# Side-chain substitutions in a minibinder against an N-acetyltransferase domain-containing protein

The target is an N-acetyltransferase domain-containing protein from Gammaproteobacteria.

Target sequence: MKSNFIDKVKIEKAVIEDADALATLRTIAMQESLEAVGRFCPNRARERFLANFNPKNTKKLIIEGTLAGFYVLAEHPVHLLLDHLYIHPVFQGMNIGSFIMHKVIEIAEESGKEITLGALKKSKSNNFYLSHGFIKTHEGEFDNYYIYKIVK

Starting binder sequence: MTKEELFEKAKKVLKEKGVKASEELLELIYETYKEAKKQGYSVFPIAAIAAHAYKKLKRRLAKQ

The two are predicted to dock like this:
Amino acid sequence: MKSNFIDKVKIEKAVIEDADALATLRTIAMQESLEAVGRFCPNRARERFLANFNPKNTKKLIIEGTLAGFYVLAEHPVHLLLDHLYIHPVFQGMNIGSFIMHKVIEIAEESGKEITLGALKKSKSNNFYLSHGFIKTHEGEFDNYYIYKIVK
Amino acid sequence: MTKEELFEKAKKVLKEKGVKASEELLELIYETYKEAKKQGYSVFPIAAIAAHAYKKLKRRLAKQ
């Protein structure tokens, strides 16, 4: 059974009032991955997200009036940081993440800046980023770190 | 939306996709709907809920 929602994705700037909804969506989307890393504390993870929330870097994904996901793309002098990319489980497996990744890559190519990101070591995100042309650069305690290099 | 209203909308979507609306699948759709409401979502597209519940059902049957 397949449903195509790609043409219905609206990308909107976040506002400060979105903070709680986005924190909740992140928790829903990442629950298994955070628990697999161990030491998962839902309240502390939520507190850390809220403390760092910047609506200027954050885009919401809206499908038929529903908050389906969001991503955070922070611009730095020499690179772009893809800090978050989350899709609600109900919308996963519908290529929405790939659709957004292609848009993020377009932004990087237009700006001439490389993209950096981290993914939890045991999560499916690692294969997702590798499949989109990212290269692993190093590891931390809990994360693998990746770069998308710009040609020219 | 009531359970009965959700079931009628879900049956419509499943018929359009050529999927049988078994009792087990309809209950999984309702469970997904209830979980979304608990998460603070007032509505999800019924097609998305149904597709998600169908994947869950397929996984359960594959484990039997």

All structures and binding effects described here are computational predictions, and none has been measured in an experiment.

## Trial 1: A50R

Made alone in the starting design, A50R is strongly disfavored by the calculation. Ala50, in the binder's third helix, only grazes the target's Met1, and with arginine there the complex cannot be modelled reliably. So marginal a contact does not explain the loss, although a long, charged side chain may not fit where a methyl group did.

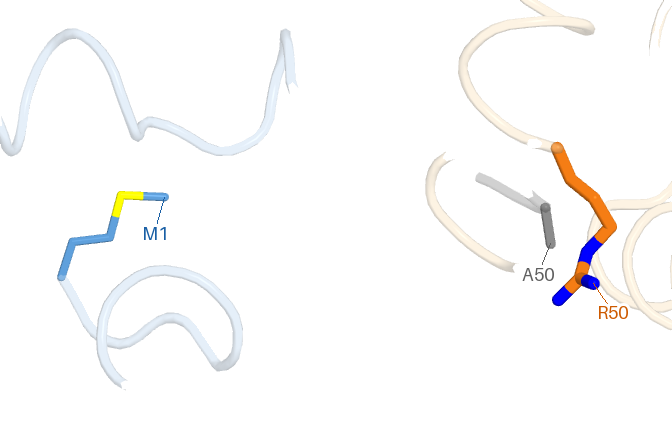
A50R near the target's Met1, with the old side chain in gray, the new one in orange and target residues in blue. Throughout, dashed lines are the polar contacts of just the one model drawn; some don't hold up in repeat predictions, and the text doesn't count them.

## Trial 2: P45V

P45V is predicted to be severely damaging. Pro45, in the binder loop leading into the third helix, rests against the target's Phe5, Glu64 and Phe91, whereas the valine variant has no dependable binding arrangement. Since valine is also small and nonpolar, the position probably needs the shape of the proline ring or its restraint on the backbone.

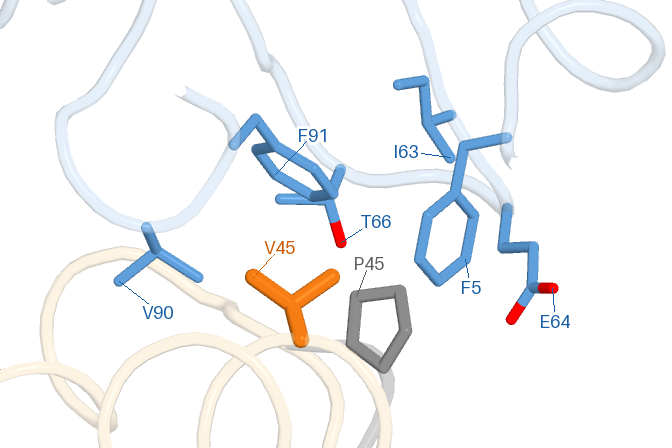
P45V, laid onto the earlier design's pose, with the target's Phe5, Glu64 and Phe91.

## Trial 3: V13D, Y41H and A51E

Together, V13D, Y41H and A51E come out far behind in the prediction, and the binder's placement becomes uncertain. In the baseline, binder loop residue Tyr41 lies against the target's Thr66, Leu67 and His88 and hydrogen-bonds to the Leu67 backbone. Binder residues Val13 and Ala51 make only faint contacts. The smaller histidine may fill the tyrosine's site poorly, or a new carboxylate may be badly placed, but these effects cannot be separated.

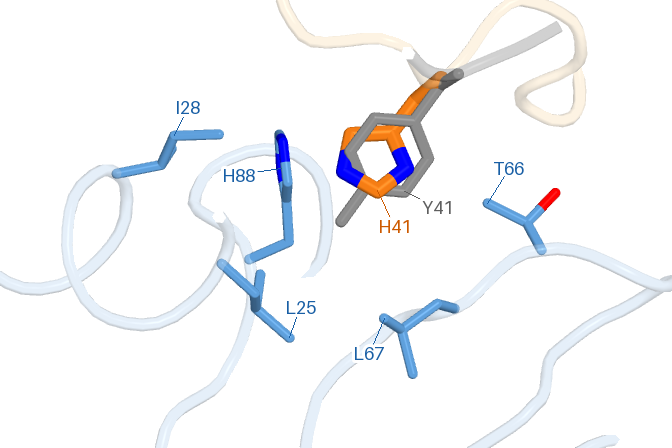
Y41H among the target's Leu25, Ile28, Thr66, Leu67 and His88.

## Trial 4: A48F and H52R

Predicted affinity decreases sharply with A48F and H52R, which leave no credible model of the complex. Both positions are in the binder's third helix. Ala48 sits against the target's Phe5 and Phe91, while His52 touches the target's Pro89 and Val90 and hydrogen-bonds to the Pro89 backbone. Phenylalanine may crowd the aromatic pair, and arginine may not reproduce the fit of the histidine ring.

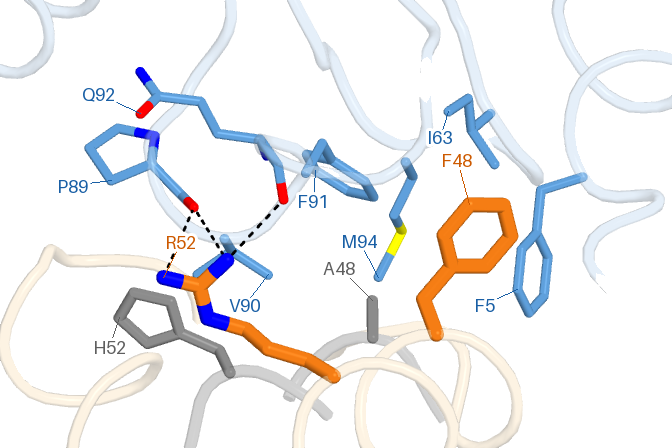
A48F and H52R beside the target's Phe5, Pro89, Val90 and Phe91.

## Trial 5: V43N

The V43N variant is expected to be a stronger binder and becomes the baseline. The contacts do not explain why. Binder loop residue Val43 forms a backbone hydrogen bond with the target's Thr66, which Asn43 only brushes, and the binder's Tyr41 also loses its bond to the target's Leu67. Asparagine may suit the loop's conformation or solvent exposure better than the branched, nonpolar valine.

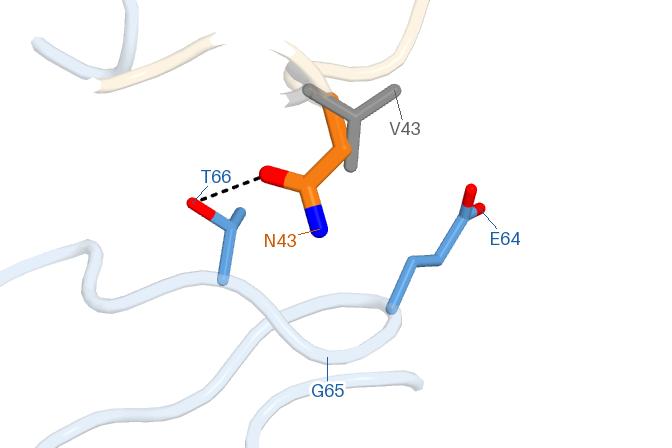
V43N next to the target's Glu64, Gly65 and Thr66.

## Trial 6: V13A, Q39N and A47L

The combination of V13A, Q39N and A47L is disfavored by the calculation. Gln39, in the binder's second helix, touches the target's Ile28 and hydrogen-bonds to its His88. Asparagine, one methylene shorter, keeps the first contact but loses the bond, a plausible cost. Elsewhere on the binder, Ala13 gives up a faint contact with the target's Met1, and Leu47 engages the target no more than alanine did.

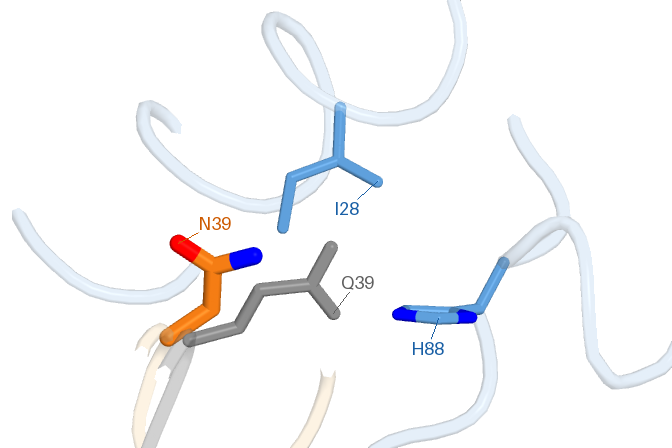
Q39N with the target's Ile28 and His88.

## Trial 7: Y41W and F44M

Predicted affinity increases with Y41W and F44M, and both substitutions enter the baseline. In the binder loop, Tyr41 touches the target's Leu67 and His88. Trp41 keeps these, extends to Thr24, Leu25 and Ile28 on a target helix, and restores the hydrogen bond to the Leu67 backbone. The binder's Met44 meets the same target residues as Phe44: Thr66, His88, Val90 and Phe91.

The broad indole ring, covering more of a largely nonpolar surface, is the likelier source of the gain, although neither substitution is tested alone.

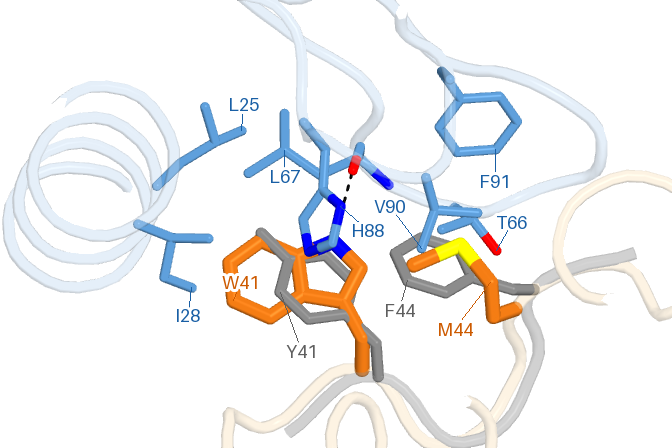
Y41W and F44M with the target's Leu25, Ile28, Thr66, Leu67, His88, Val90 and Phe91.

## Trial 8: W41F and A51T

With W41F and A51T, the design is expected to be a weaker binder. Its Phe41 no longer reaches the target's Thr24 and, lacking a ring NH, cannot hydrogen-bond to the Leu67 backbone. Binder residues Asn43 and Met44 also lose hold of the target's Thr66, including a backbone hydrogen bond that Asn43 makes in the current baseline. The binder's Thr51 gains a hydrogen bond to the target's Ser3 and contact with Met94, apparently too little to compensate.

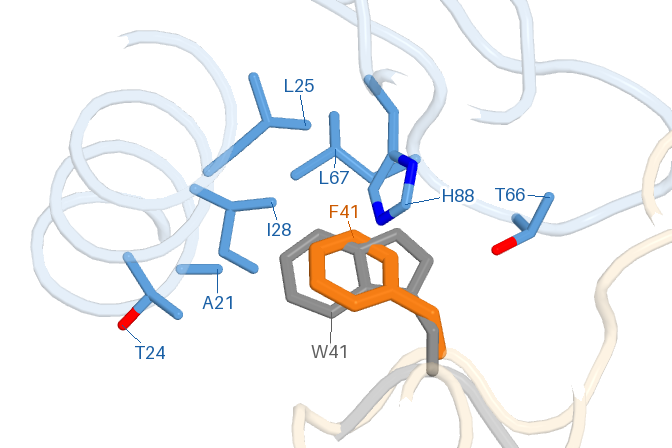
W41F among the target's Thr24, Leu25, Ile28, Leu67 and His88.

## Trial 9: L14W and T32S

L14W and T32S are predicted to be tolerated, with no clear gain, so the baseline stands. In the binder's first helix, Trp14 lies against the target's Met1 just as leucine does, and its extra bulk finds no new partner. In the second helix, Ser32 drops a marginal contact with the target's Val90. The binder's Met44 also loses contact with the target's Thr66, without evident net cost.

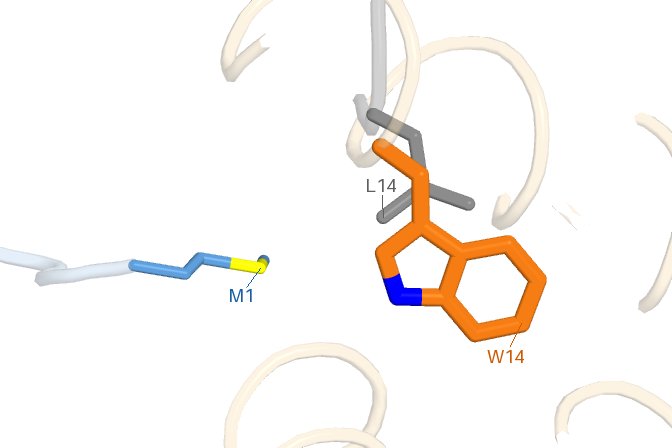
L14W beside the target's Met1.

## Trial 10: M44F, A51I and Y54M

The variant carrying M44F, A51I and Y54M comes out behind in the prediction. Binder residues 44 and 54 keep their target partners, and the binder's Ile51 turns faint contacts into closer ones, covering the target's Met1, Lys2, Ser3 and Met94. The contacts therefore offer no explanation, and none of the substitutions can be singled out. Touching more of the target does not ensure a better predicted fit.

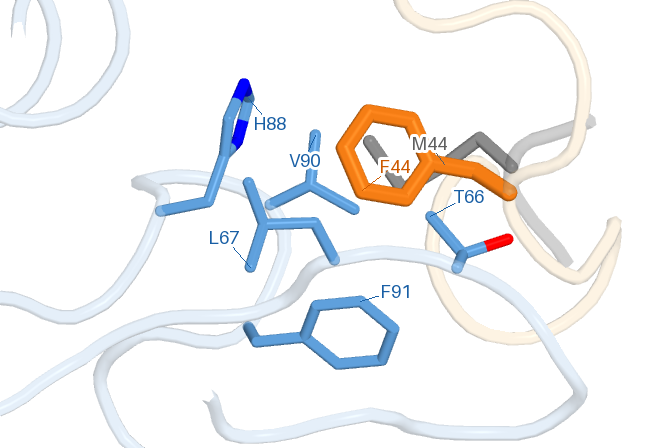
M44F with the target's Thr66, His88, Val90 and Phe91.

## Trial 11: N43Y, A47S and A51F

Predicted affinity decreases with N43Y, A47S and A51F, again despite added contacts. The binder's Tyr43 retains the backbone hydrogen bond with the target's Thr66 and both touches and hydrogen-bonds to Glu64. The binder's Phe51 spreads over the target's Met1, Lys2, Ser3 and Met94, while its Ser47 remains peripheral. The cause is unclear, though this is another setback involving a large nonpolar residue at position 51.

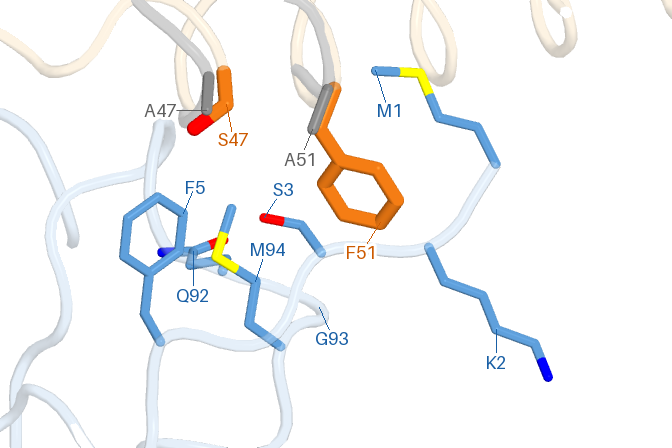
A51F and A47S near the target's Met1, Lys2, Ser3, Phe5 and Met94.

## Trial 12: N43Q, A48M and H52R

N43Q, A48M and H52R together are predicted to be highly damaging. No reliable complex emerges, so new contacts cannot be assessed. As in trial 4, a larger side chain replaces the binder's Ala48 against the target's Phe5 and Phe91, and arginine replaces its His52. Even flexible methionine may be too big, but H52R is common to both trials and could account for both results. The part played by N43Q is unknown.

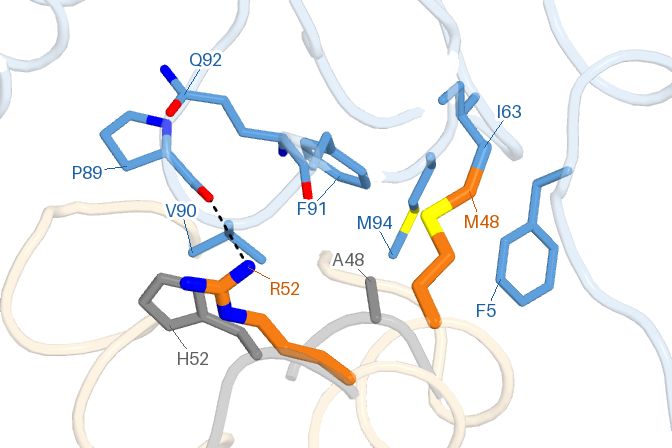
A48M and H52R beside the target's Phe5, Pro89, Val90 and Phe91.

## Trial 13: K55R

K55R leaves predicted affinity essentially unchanged and is not carried forward. Lys55, in the binder's third helix, hydrogen-bonds to the backbone of the target's Gln92, and arginine does the same. Either long, positively charged donor appears able to reach this target loop.

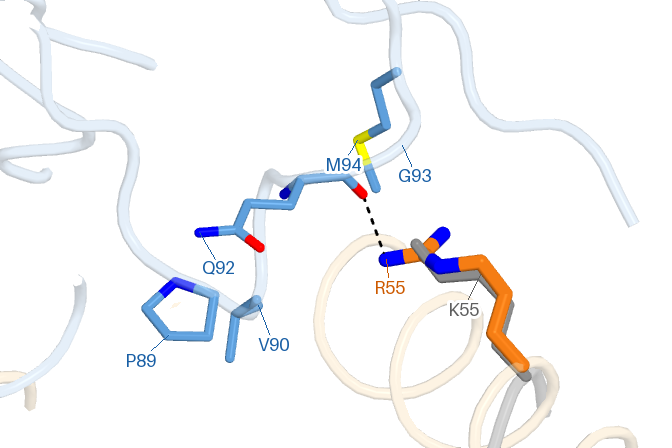
K55R near the target's Gln92, Gly93 and Met94.

## Trial 14: V13I, A36V and A51E

V13I, A36V and A51E are jointly predicted to be advantageous and form the new baseline. Where the binder's Ala51 only skims the target, Glu51 lies along the target's Met1 and Met94 and hydrogen-bonds to both the backbone and the side chain of Ser3. The binder's Lys55 gains a bond to the backbone of the target's Gly93. Binder residues Ile13 and Val36 make only light contacts, the former with the target's Met1 and the latter with His88 and Val90.

Glutamate seems well matched here, offering methylene groups to the methionines and a carboxylate to the serine, but its contribution is not isolated. Its presence suggests that the loss in trial 3 owes more to V13D or Y41H, although the surrounding sequence differs.

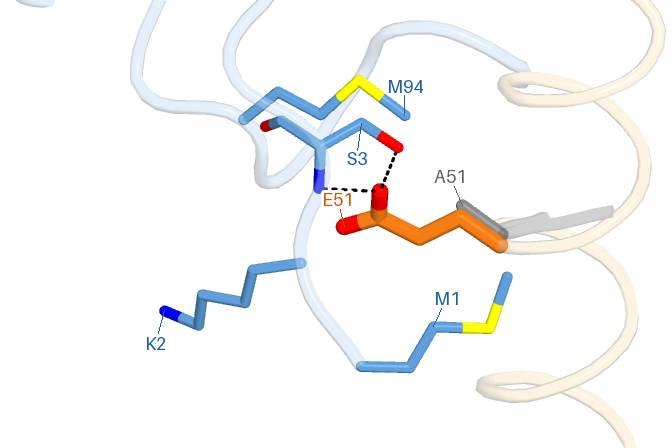
A51E with the target's Met1, Lys2, Ser3 and Met94.

## Trial 15: M44E, I49F and Y54L

The calculation strongly disfavors M44E, I49F and Y54L, and cannot place this variant on the target with confidence. Glutamate at binder position 44 would bring a charge against the target's nonpolar Val90 and Phe91, a likely penalty. In the binder's third helix, enlarging Ile49, which just reaches the target's Val90, or replacing Tyr54, which rests on the target's Met1, may also contribute.

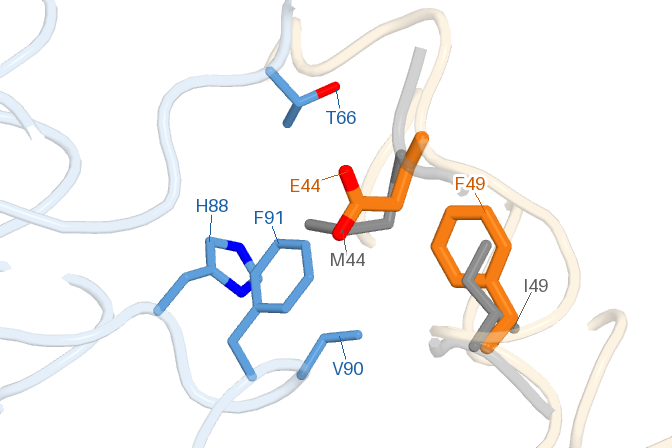
M44E and I49F, laid onto the earlier design's pose, with the target's Thr66, His88, Val90 and Phe91.

## Trial 16: L14Q and Q39R

With L14Q and Q39R, the design is expected to be a much weaker binder. Its polar Gln14 retains only a trace of leucine's contact with the target's Met1. Its Arg39 still touches the target's Ile28 but, like asparagine in trial 6, loses the hydrogen bond to His88. Both losses could contribute to the decline.

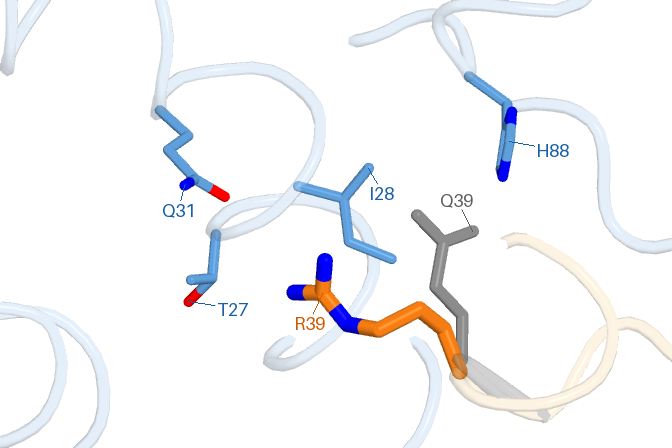
Q39R near the target's Thr27, Ile28, Gln31 and His88.

## The final design and the target's preferences

The best design is that of trial 14, which carries V13I, A36V, Y41W, V43N, F44M and A51E. It comes out far ahead of the starting design in the prediction, and its interface is modelled with confidence.

Final binder sequence: MTKEELFEKAKKILKEKGVKASEELLELIYETYKEVKKQGWSNMPIAAIAEHAYKKLKRRLAKQ

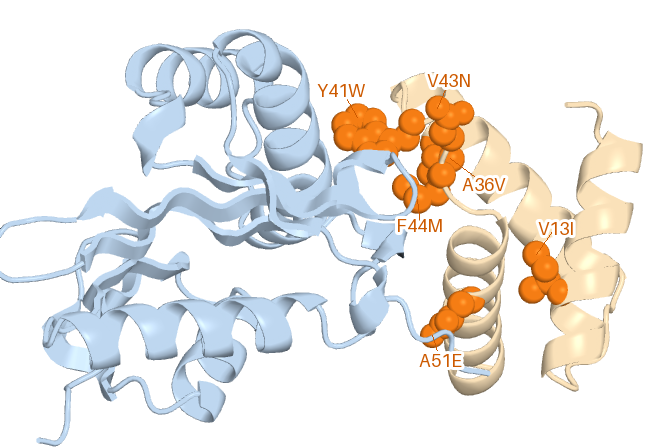
The final complex, with the target in pale blue, the binder in pale orange and side chains that differ from the start as orange spheres.

The predictions favor a binder loop with tryptophan at 41, spanning the target's Thr24, Leu25, Ile28, Leu67 and His88 and bonding to the Leu67 backbone. In the same loop they favor asparagine over valine at 43, a nonpolar residue such as methionine at 44 against the target's Val90 and Phe91, and proline at 45.

In the binder's helices, the favored pattern is glutamine at 39 for the target's His88, a small alanine at 48 against Phe5 and Phe91, glutamate at 51 for Ser3, histidine at 52 for the Pro89 backbone, and lysine or arginine at 55 for the loop around Gln92. The target's Met1 is covered by the binder's Leu14, Lys17, Val19 and Tyr54.

The clearest substitutions to avoid, each damaging alone in the prediction, are P45V and A50R. On evidence from combined substitutions only, the calculations also argue against a smaller ring at 41, a charge at 44, replacing Gln39, enlarging Ala48 alongside H52R, and nonpolar bulk at 51.